# Designing a minibinder against an AbiEii/AbiGii toxin family protein

The target is a nucleotidyl transferase of the AbiEii/AbiGii toxin family from Burkholderiales.

Target sequence: MIKDPNVAGVELVASVLDSLMDELVLVGGCAVGLLITDMSRPPVRATGDIDLLTEVTPRSSYYEFCEELKLRGFVESDEVICRWKRGEIKLDVMTTDPQVLGFSNSWYEMAARQAERHLLPSGRSIRVISAPVFIATKLESFKSRGAGDYLHHDMEDIVTVLDGRPGICEEVRLAPLELREYVADEFEAISLDQTFDDRLDWLLGGESHRKPIVLDRLRKIIDM

Starting binder: KEEIIEDIRQYLRDKGFSDEEFEDTYRKFQRKQADYGVDIGAISDKEFDYLLKRQVHAAIRDAQ

Co-folded model of the target and the binder:
Amino acid sequence: MIKDPNVAGVELVASVLDSLMDELVLVGGCAVGLLITDMSRPPVRATGDIDLLTEVTPRSSYYEFCEELKLRGFVESDEVICRWKRGEIKLDVMTTDPQVLGFSNSWYEMAARQAERHLLPSGRSIRVISAPVFIATKLESFKSRGAGDYLHHDMEDIVTVLDGRPGICEEVRLAPLELREYVADEFEAISLDQTFDDRLDWLLGGESHRKPIVLDRLRKIIDM
Amino acid sequence: KEEIIEDIRQYLRDKGFSDEEFEDTYRKFQRKQADYGVDIGAISDKEFDYLLKRQVHAAIRDAQ
Repeated sequence: MIKDPNVAGVELVASVLDSLMDELVLVGGCAVGLLITDMSRPPVRATGDIDLLTEVTPRSSYYEFCEELKLRGFVESDEVICRWKRGEIKLDVMTTDPQVLGFSNSWYEMAARQAERHLLPSGRSIRVISAPVFIATKLESFKSRGAGDYLHHDMEDIVTVLDGRPGICEEVRLAPLELREYVADEFEAISLDQTFDDRLDWLLGGESHRKPIVLDRLRKIIDM
Repeated sequence: KEEIIEDIRQYLRDKGFSDEEFEDTYRKFQRKQADYGVDIGAISDKEFDYLLKRQVHAAIRDAQ
């Protein structure tokens, strides 16, 4: 597995939540290292938060899950909705239902349906967002909370997956048409923006020799 | 699908492409999808329209 400073935190959360983890999907920045398949790539960035997605189901509601978090020692944040703290762990619990928190990501329902089991170093198996859906969730966040800023971590994470996952083009091609169309449209808009090209070196951590590889994969997704 | 093809052919004419240039683009489309194992006769009209438009956009870009 790629060197990933976030795995220890993910392992700890998965251990504390235990069987509750089966009802959750790891999304957001902590998933990036688990989505990298090219072992030659540098360590992924450290992130401050662990993002988990819960699906609204007949067995539990978001509020009942919140009570389970409290029983396991998590304390609800006063500053950020959906955020929980336990020691140094910052855990964001998102839902597929925008009526619960007043917001959601349009791709979270697909994220839950397309989740893939991933084996952690401990041997624990967790559900992780698939790479195509991850890109879509980050594109939506990039446009909204990132305000189209190419130096925002959302774009950095997209570029990290494009660079570190050689199979990504084929995976997007085989994704549901709605997802494929969205990713291709957004990538086309980005490819026409000179600011993206100017910033790509920074997004790659100065590895300028990787620019042609990332641009080729991006172009392939647009054109396939 | 015939209607989609004719609409896109006219779109390329409006961009200054000849009918021969459209036929070349369409052949590339057929070859690409076949290489991916896609039966373009079997997919939905929505998917067919999307995929052919992507090929056409690539042709316009490459002609610049």

All structures and binding effects here are computed, and would need experiments to confirm them.

## 1. Y50T

With Y50T, predicted affinity is much lower than for the starting binder, our initial reference. Tyr50, on the binder's third helix, rests against the target's Leu177, Arg180 and Glu181. With threonine, the binder cannot be placed reliably. The short side chain probably fails to cover the leucine and the nonpolar stems of its charged neighbors.

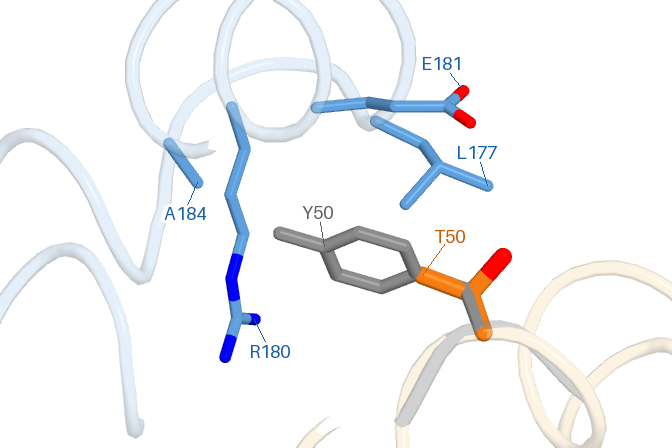
Y50T overlaid on the reference pose, with the old side chain gray, the new one orange, and target Leu177, Arg180, Glu181 and Ala184 blue. Only one of the repeated predictions is pictured each time, with dashes for its possible hydrogen bonds; only those that persist from model to model count as bonds in the text.

## 2. Y36W

The calculation strongly disfavors Y36W. Tyr36, on the binder's second helix, contacts target Arg173 and Met224, whereas the tryptophan design has no dependable binding geometry. Both residues are aromatic, so the trouble may be the larger ring or the lost hydroxyl.

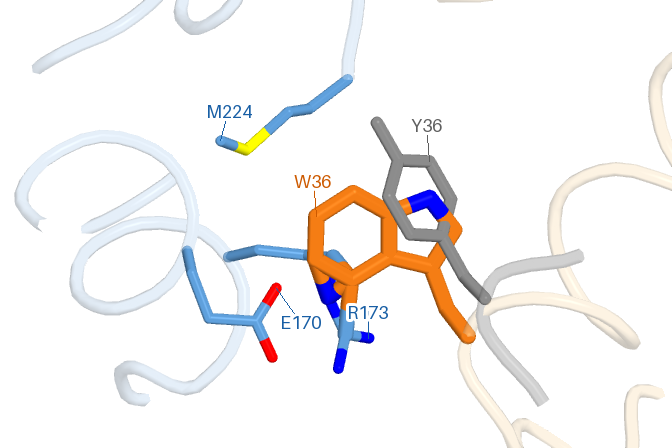
Y36W beside target Glu170, Arg173 and Met224.

## 3. Y36L, Y50F, A58Q

Together, Y36L, Y50F and A58Q lower predicted affinity. Both interface tyrosines change, and glutamine replaces a third-helix alanine that only grazes target Asp223. The resulting complex is too uncertain to show new contacts, and no single mutation can be blamed.

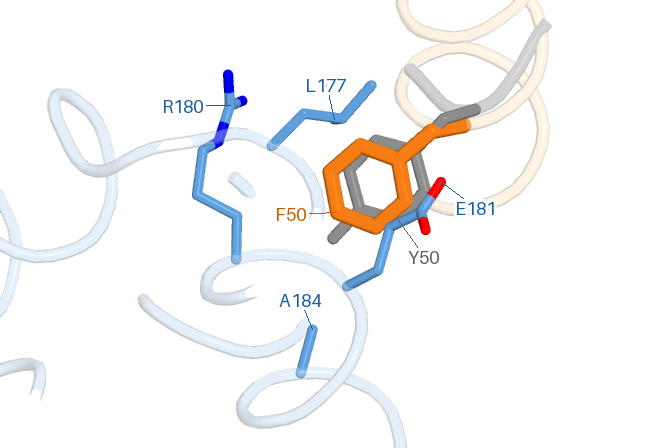
Y50F with target Leu177, Arg180, Glu181 and Ala184.

## 4. I8Y

With I8Y, predicted affinity is much higher, and this design becomes the reference. Position 8 lies on the binder's first helix, where neither residue keeps contact with the target. Elsewhere, binder Lys53 gains a salt bridge to target Glu181. Tyrosine might adjust how the binder's helices sit together, but the contacts do not establish a cause.

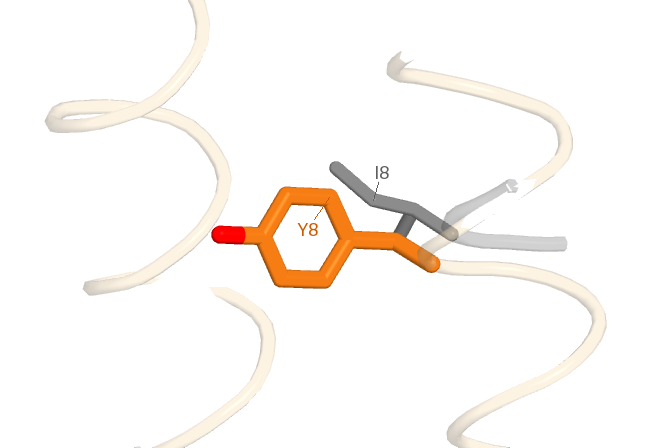
I8Y, with no target residue near enough to draw.

## 5. K32R, K46E, Y50E

The combination of K32R, K46E and Y50E is strongly disfavored. In the reference, binder Lys32 on the second helix hydrogen-bonds to the backbone of target Asp223, while Lys46 and Tyr50 on the third lean on target Leu177. No reliable arrangement emerges after mutation. The glutamates plausibly suit this patch poorly, bringing negative charge to a leucine near target Glu181.

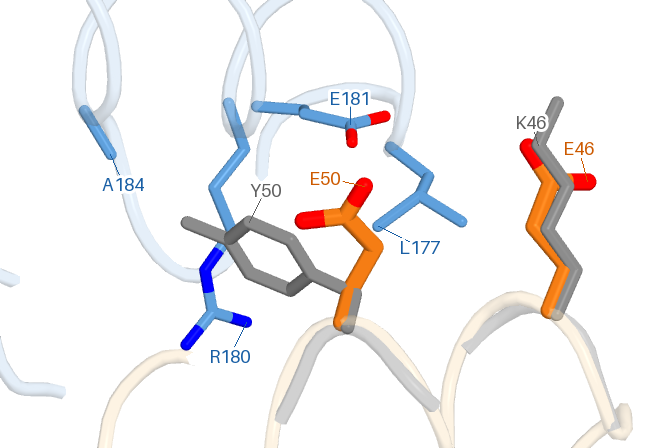
Y50E and K46E overlaid on the reference pose, with target Leu177, Arg180, Glu181 and Ala184.

## 6. E47M, Y50E, R61W

E47M, Y50E and R61W, all on the third helix, give much lower predicted affinity. Binder Glu47 originally touches target Leu177, and binder Arg61 forms a salt bridge with target Asp223, which tryptophan cannot do. The new contacts are uncertain. Y50E is shared with the previous design, making it a suspect, though it is not tested alone.

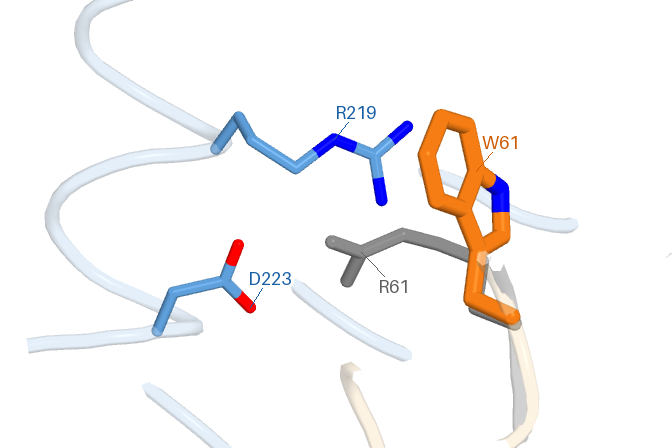
R61W overlaid on the reference pose, near target Arg219 and Asp223.

## 7. R31E, Y50F, L51V

R31E, Y50F and L51V are favored by the calculation, and all three enter the reference. Phe50 keeps the tyrosine's partners and adds target Ala184 and Met224, suggesting that the ring settles better without its hydroxyl. Binder position 31, on the second helix, still makes no lasting contact, and Val51, like the leucine, only brushes target Arg180 and Met224.

Binder Glu47 gains a salt bridge to target Arg180, and binder Arg54 reaches Ala184. Meanwhile, the binder's Tyr36 leaves Met224 and its Lys53 loses the bridge to Glu181. The improvement belongs to the mutations as a set.

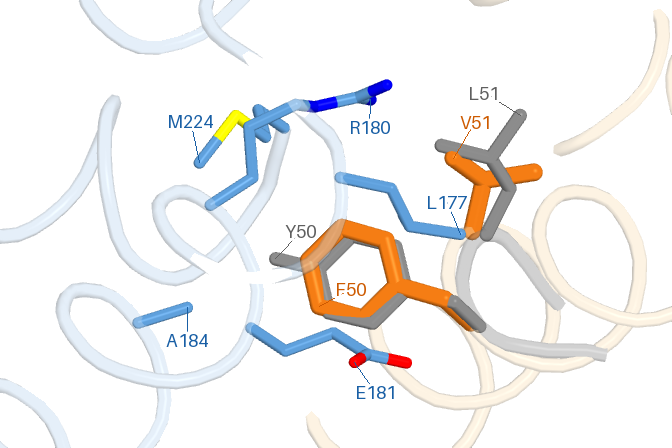
Y50F and L51V with target Leu177, Arg180, Glu181, Ala184 and Met224.

## 8. E47F, V51A, R61A

After E47F, V51A and R61A, predicted affinity is far lower. Neither Phe47 nor Ala61 can maintain the salt bridges to target Arg180 and Asp223, respectively, and Ala51 shortens a side chain already at the margin of contact. Losing the charge pairs may explain why the binder finds no convincing placement.

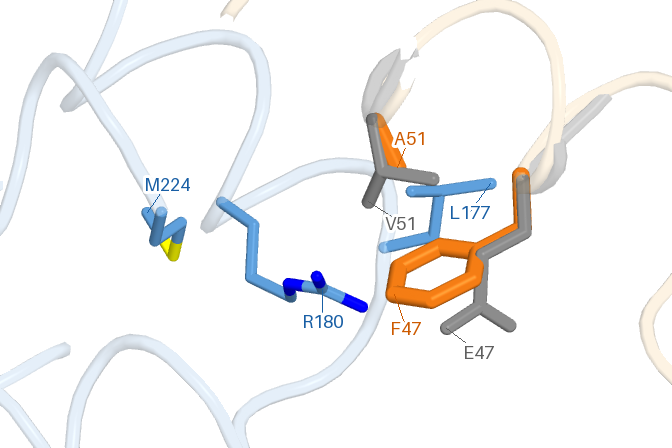
E47F and V51A overlaid on the reference pose, with target Leu177, Arg180 and Met224.

## 9. D7K, V51L, R61Y

D7K, V51L and R61Y give higher predicted affinity and are carried forward as the new reference. Binder Arg61 pairs with target Asp223 but also lies against the positively charged Arg219. Tyr61 gives up the salt bridge, keeps contact with Arg219 and adds target Leu192, plausibly trading repulsion for nonpolar packing. The restored Leu51 now presses against target Met224, while position 7 on the binder's first helix stays outside the interface. Their separate contributions are unknown.

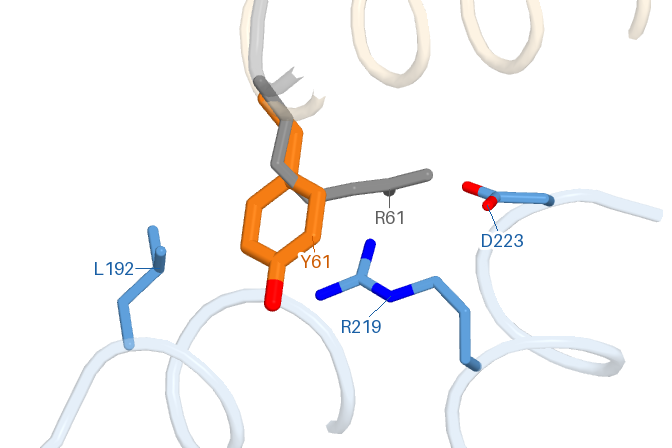
R61Y with target Leu192, Arg219 and Asp223.

## 10. Y11F, Q33V, A42D

For Y11F, Q33V and A42D, predicted affinity drops sharply. Gln33, on the binder's second helix, hydrogen-bonds to the backbone of target Met224, a role valine's side chain cannot fill. Binder Tyr11 in the first helix and Ala42 in a loop have no persistent target partners, although changing them could disturb the fold. The modelled complex is too uncertain to distinguish these explanations.

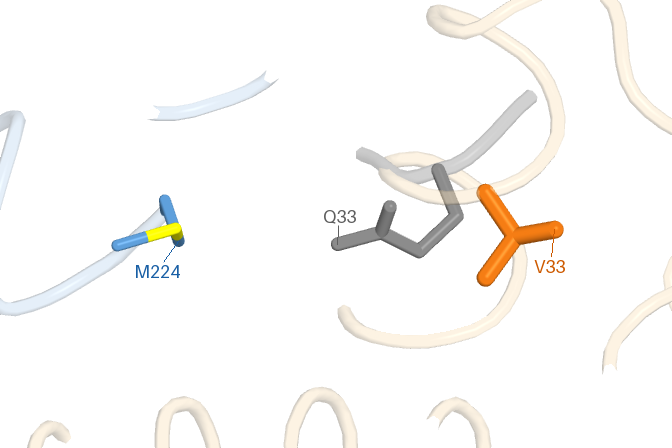
Q33V overlaid on the reference pose, beside target Met224.

## 11. K46Y, F50Y, A58K

K46Y, F50Y and A58K are heavily disfavored. Tyr46 keeps target Leu177 and adds a hydrogen bond to Glu181, Lys58 forms a salt bridge with target Asp223, and binder Tyr36 and Lys53 regain their earlier partners. However, Tyr50 loses target Ala184 and Met224. Binder Gln33 and Leu51 also lose their interactions with Met224, and Glu47 its bridge to Arg180. The new polar contacts apparently do not compensate for these losses.

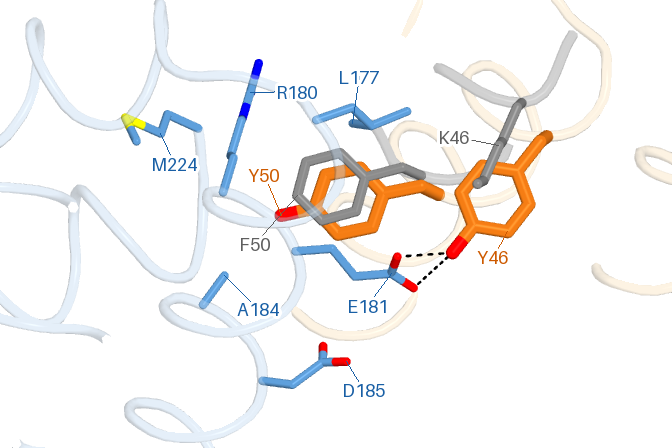
F50Y and K46Y with target Leu177, Arg180, Glu181, Ala184, Asp185 and Met224.

## 12. K46F

K46F alone makes predicted affinity much lower. Binder Lys46 lies against target Leu177, seemingly a good partner for phenylalanine, yet the mutant has no well-defined bound position. Lysine's flexibility, or its positive charge near target Glu181, may matter more than added hydrophobicity.

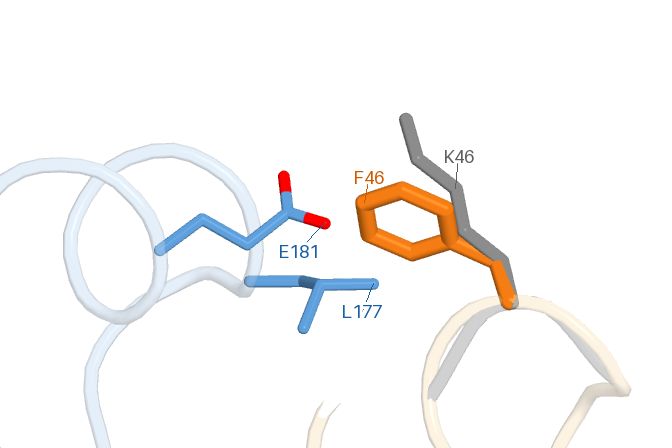
K46F overlaid on the reference pose, with target Leu177 and Glu181.

## 13. Q33F, E47L, Y61N

The design carrying Q33F, E47L and Y61N is strongly disfavored by the calculation. The binder adopts a different pose: Phe33 meets target Phe103, Leu47 meets target Gly102, and Asn61 has no regular partner. Removing the hydrogen bond to Met224, the salt bridge to Arg180 and the ring against Leu192 and Arg219 probably leaves too little to specify the original target site.

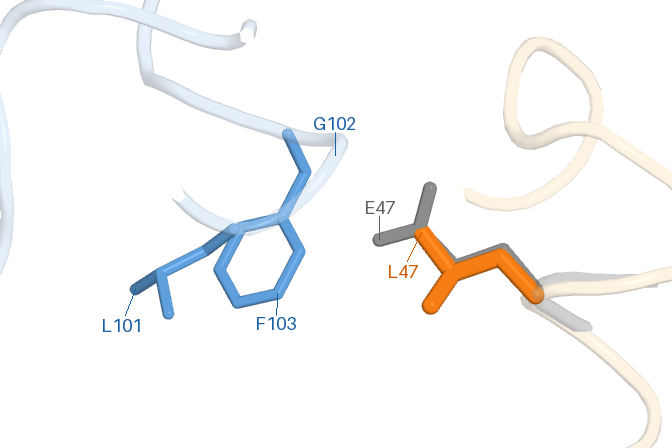
E47L with target Leu101, Gly102 and Phe103, the reference binder overlaid on this design's pose.

## 14. K46D, R54Y, H57E

With K46D, R54Y and H57E, predicted affinity is far lower. On the reference's third helix, Arg54 forms salt bridges with target Asp185 and Glu188 and hydrogen-bonds to the backbone of Ile222, while binder His57 hydrogen-bonds to Glu188. The mutant cannot be positioned with confidence. Removing positive charges and adding negative ones likely makes this helix repel the acidic surface opposite.

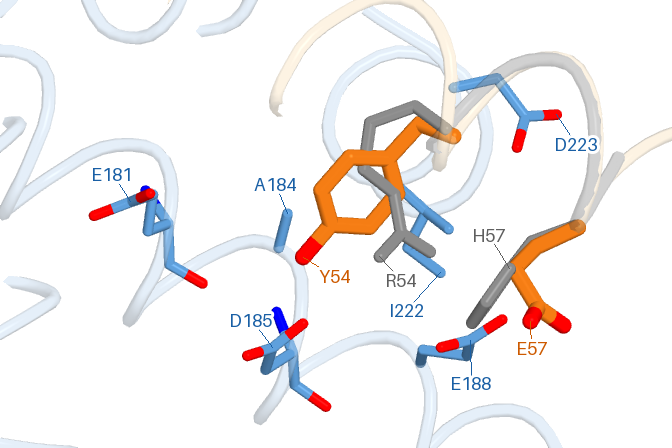
R54Y and H57E overlaid on the reference pose, with target Glu181, Ala184, Asp185, Glu188, Ile222 and Asp223.

## 15. K46Y

On its own, K46Y is strongly disfavored. The lysine's contact with target Leu177 gives way to an unreliable complex, so the hydrogen bond seen in design 11 cannot be assumed. Together with K46F, this suggests that an aromatic ring is a poor substitute here, with or without a hydroxyl.

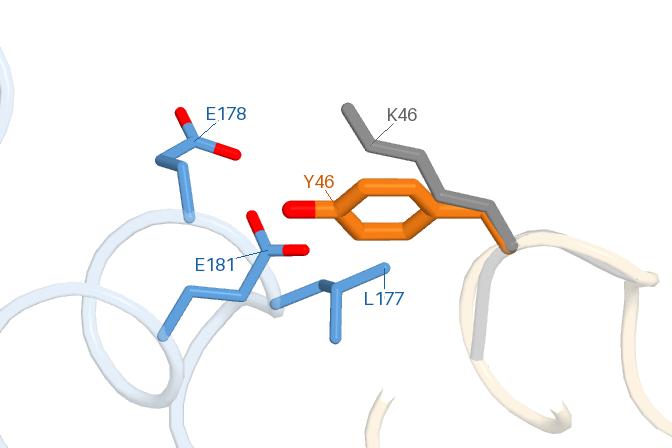
K46Y overlaid on the reference pose, with target Leu177, Glu178 and Glu181.

## 16. Y36L, A58K, Y61R

Y36L, A58K and Y61R leave predicted affinity lower. Leu36 retains contact with target Arg173, and Lys58 rests against target Asp223. Arg61 recovers its salt bridge to Asp223, but loses Leu192 and again brings positive charge near Arg219. Binder Gln33 and Leu51 also lose their hold on target Met224, as in design 11, which may contribute to both results.

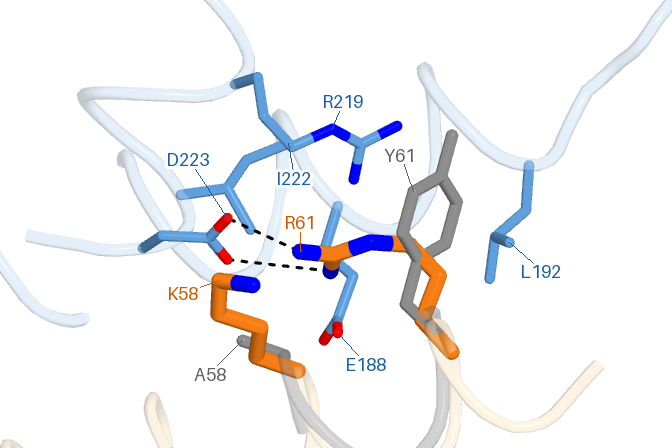
Y61R and A58K with target Glu188, Leu192, Arg219, Ile222 and Asp223.

## What the predictions favor

Design 9 is the best overall, with much higher predicted affinity than the start. It carries D7K, I8Y, R31E, Y50F and R61Y, and its interface is modelled with confidence.

Final binder: KEEIIEKYRQYLRDKGFSDEEFEDTYRKFQEKQADYGVDIGAISDKEFDFLLKRQVHAAIYDAQ

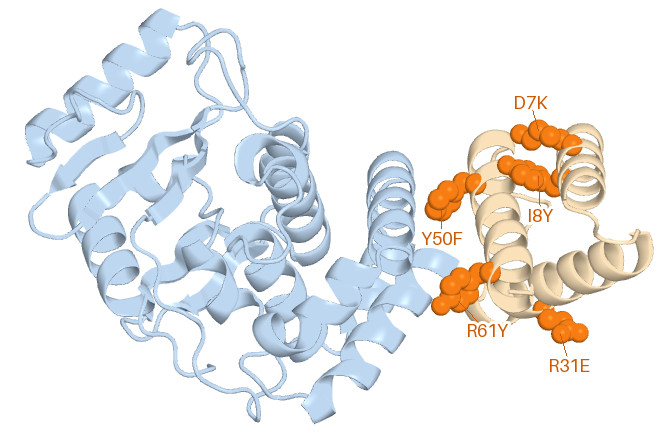
The whole final complex, with the target pale blue, the binder pale orange and side chains that differ from the start as orange spheres.

The predictions favor a third helix that combines nonpolar packing with complementary charge. An aromatic ring at binder position 50, phenylalanine in the best designs, covers the target patch around Leu177, Ala184 and Met224. Leu51 adds to the packing on Met224, and a neutral ring at 61 fits against target Leu192 and Arg219. Among the binder's polar residues, Glu47 pairs with target Arg180, Lys53 with Asp185, and Arg54 with Asp185 and Glu188, while His57 hydrogen-bonds to Glu188. Lysine is preferred at binder position 46.

On the second helix, Lys32 and Gln33 supply hydrogen bonds to the target backbone at Asp223 and Met224, and Tyr36 meets target Arg173. Binder Tyr8, though outside the interface, is the only mutation shown to raise predicted affinity by itself.

The calculation disfavors threonine at 50, tryptophan at 36, and phenylalanine or tyrosine at 46. Combined mutations also argue, less directly, against acidic residues at 46, 50 or 57, and against giving up the polar contacts of Gln33, Glu47 or Arg54.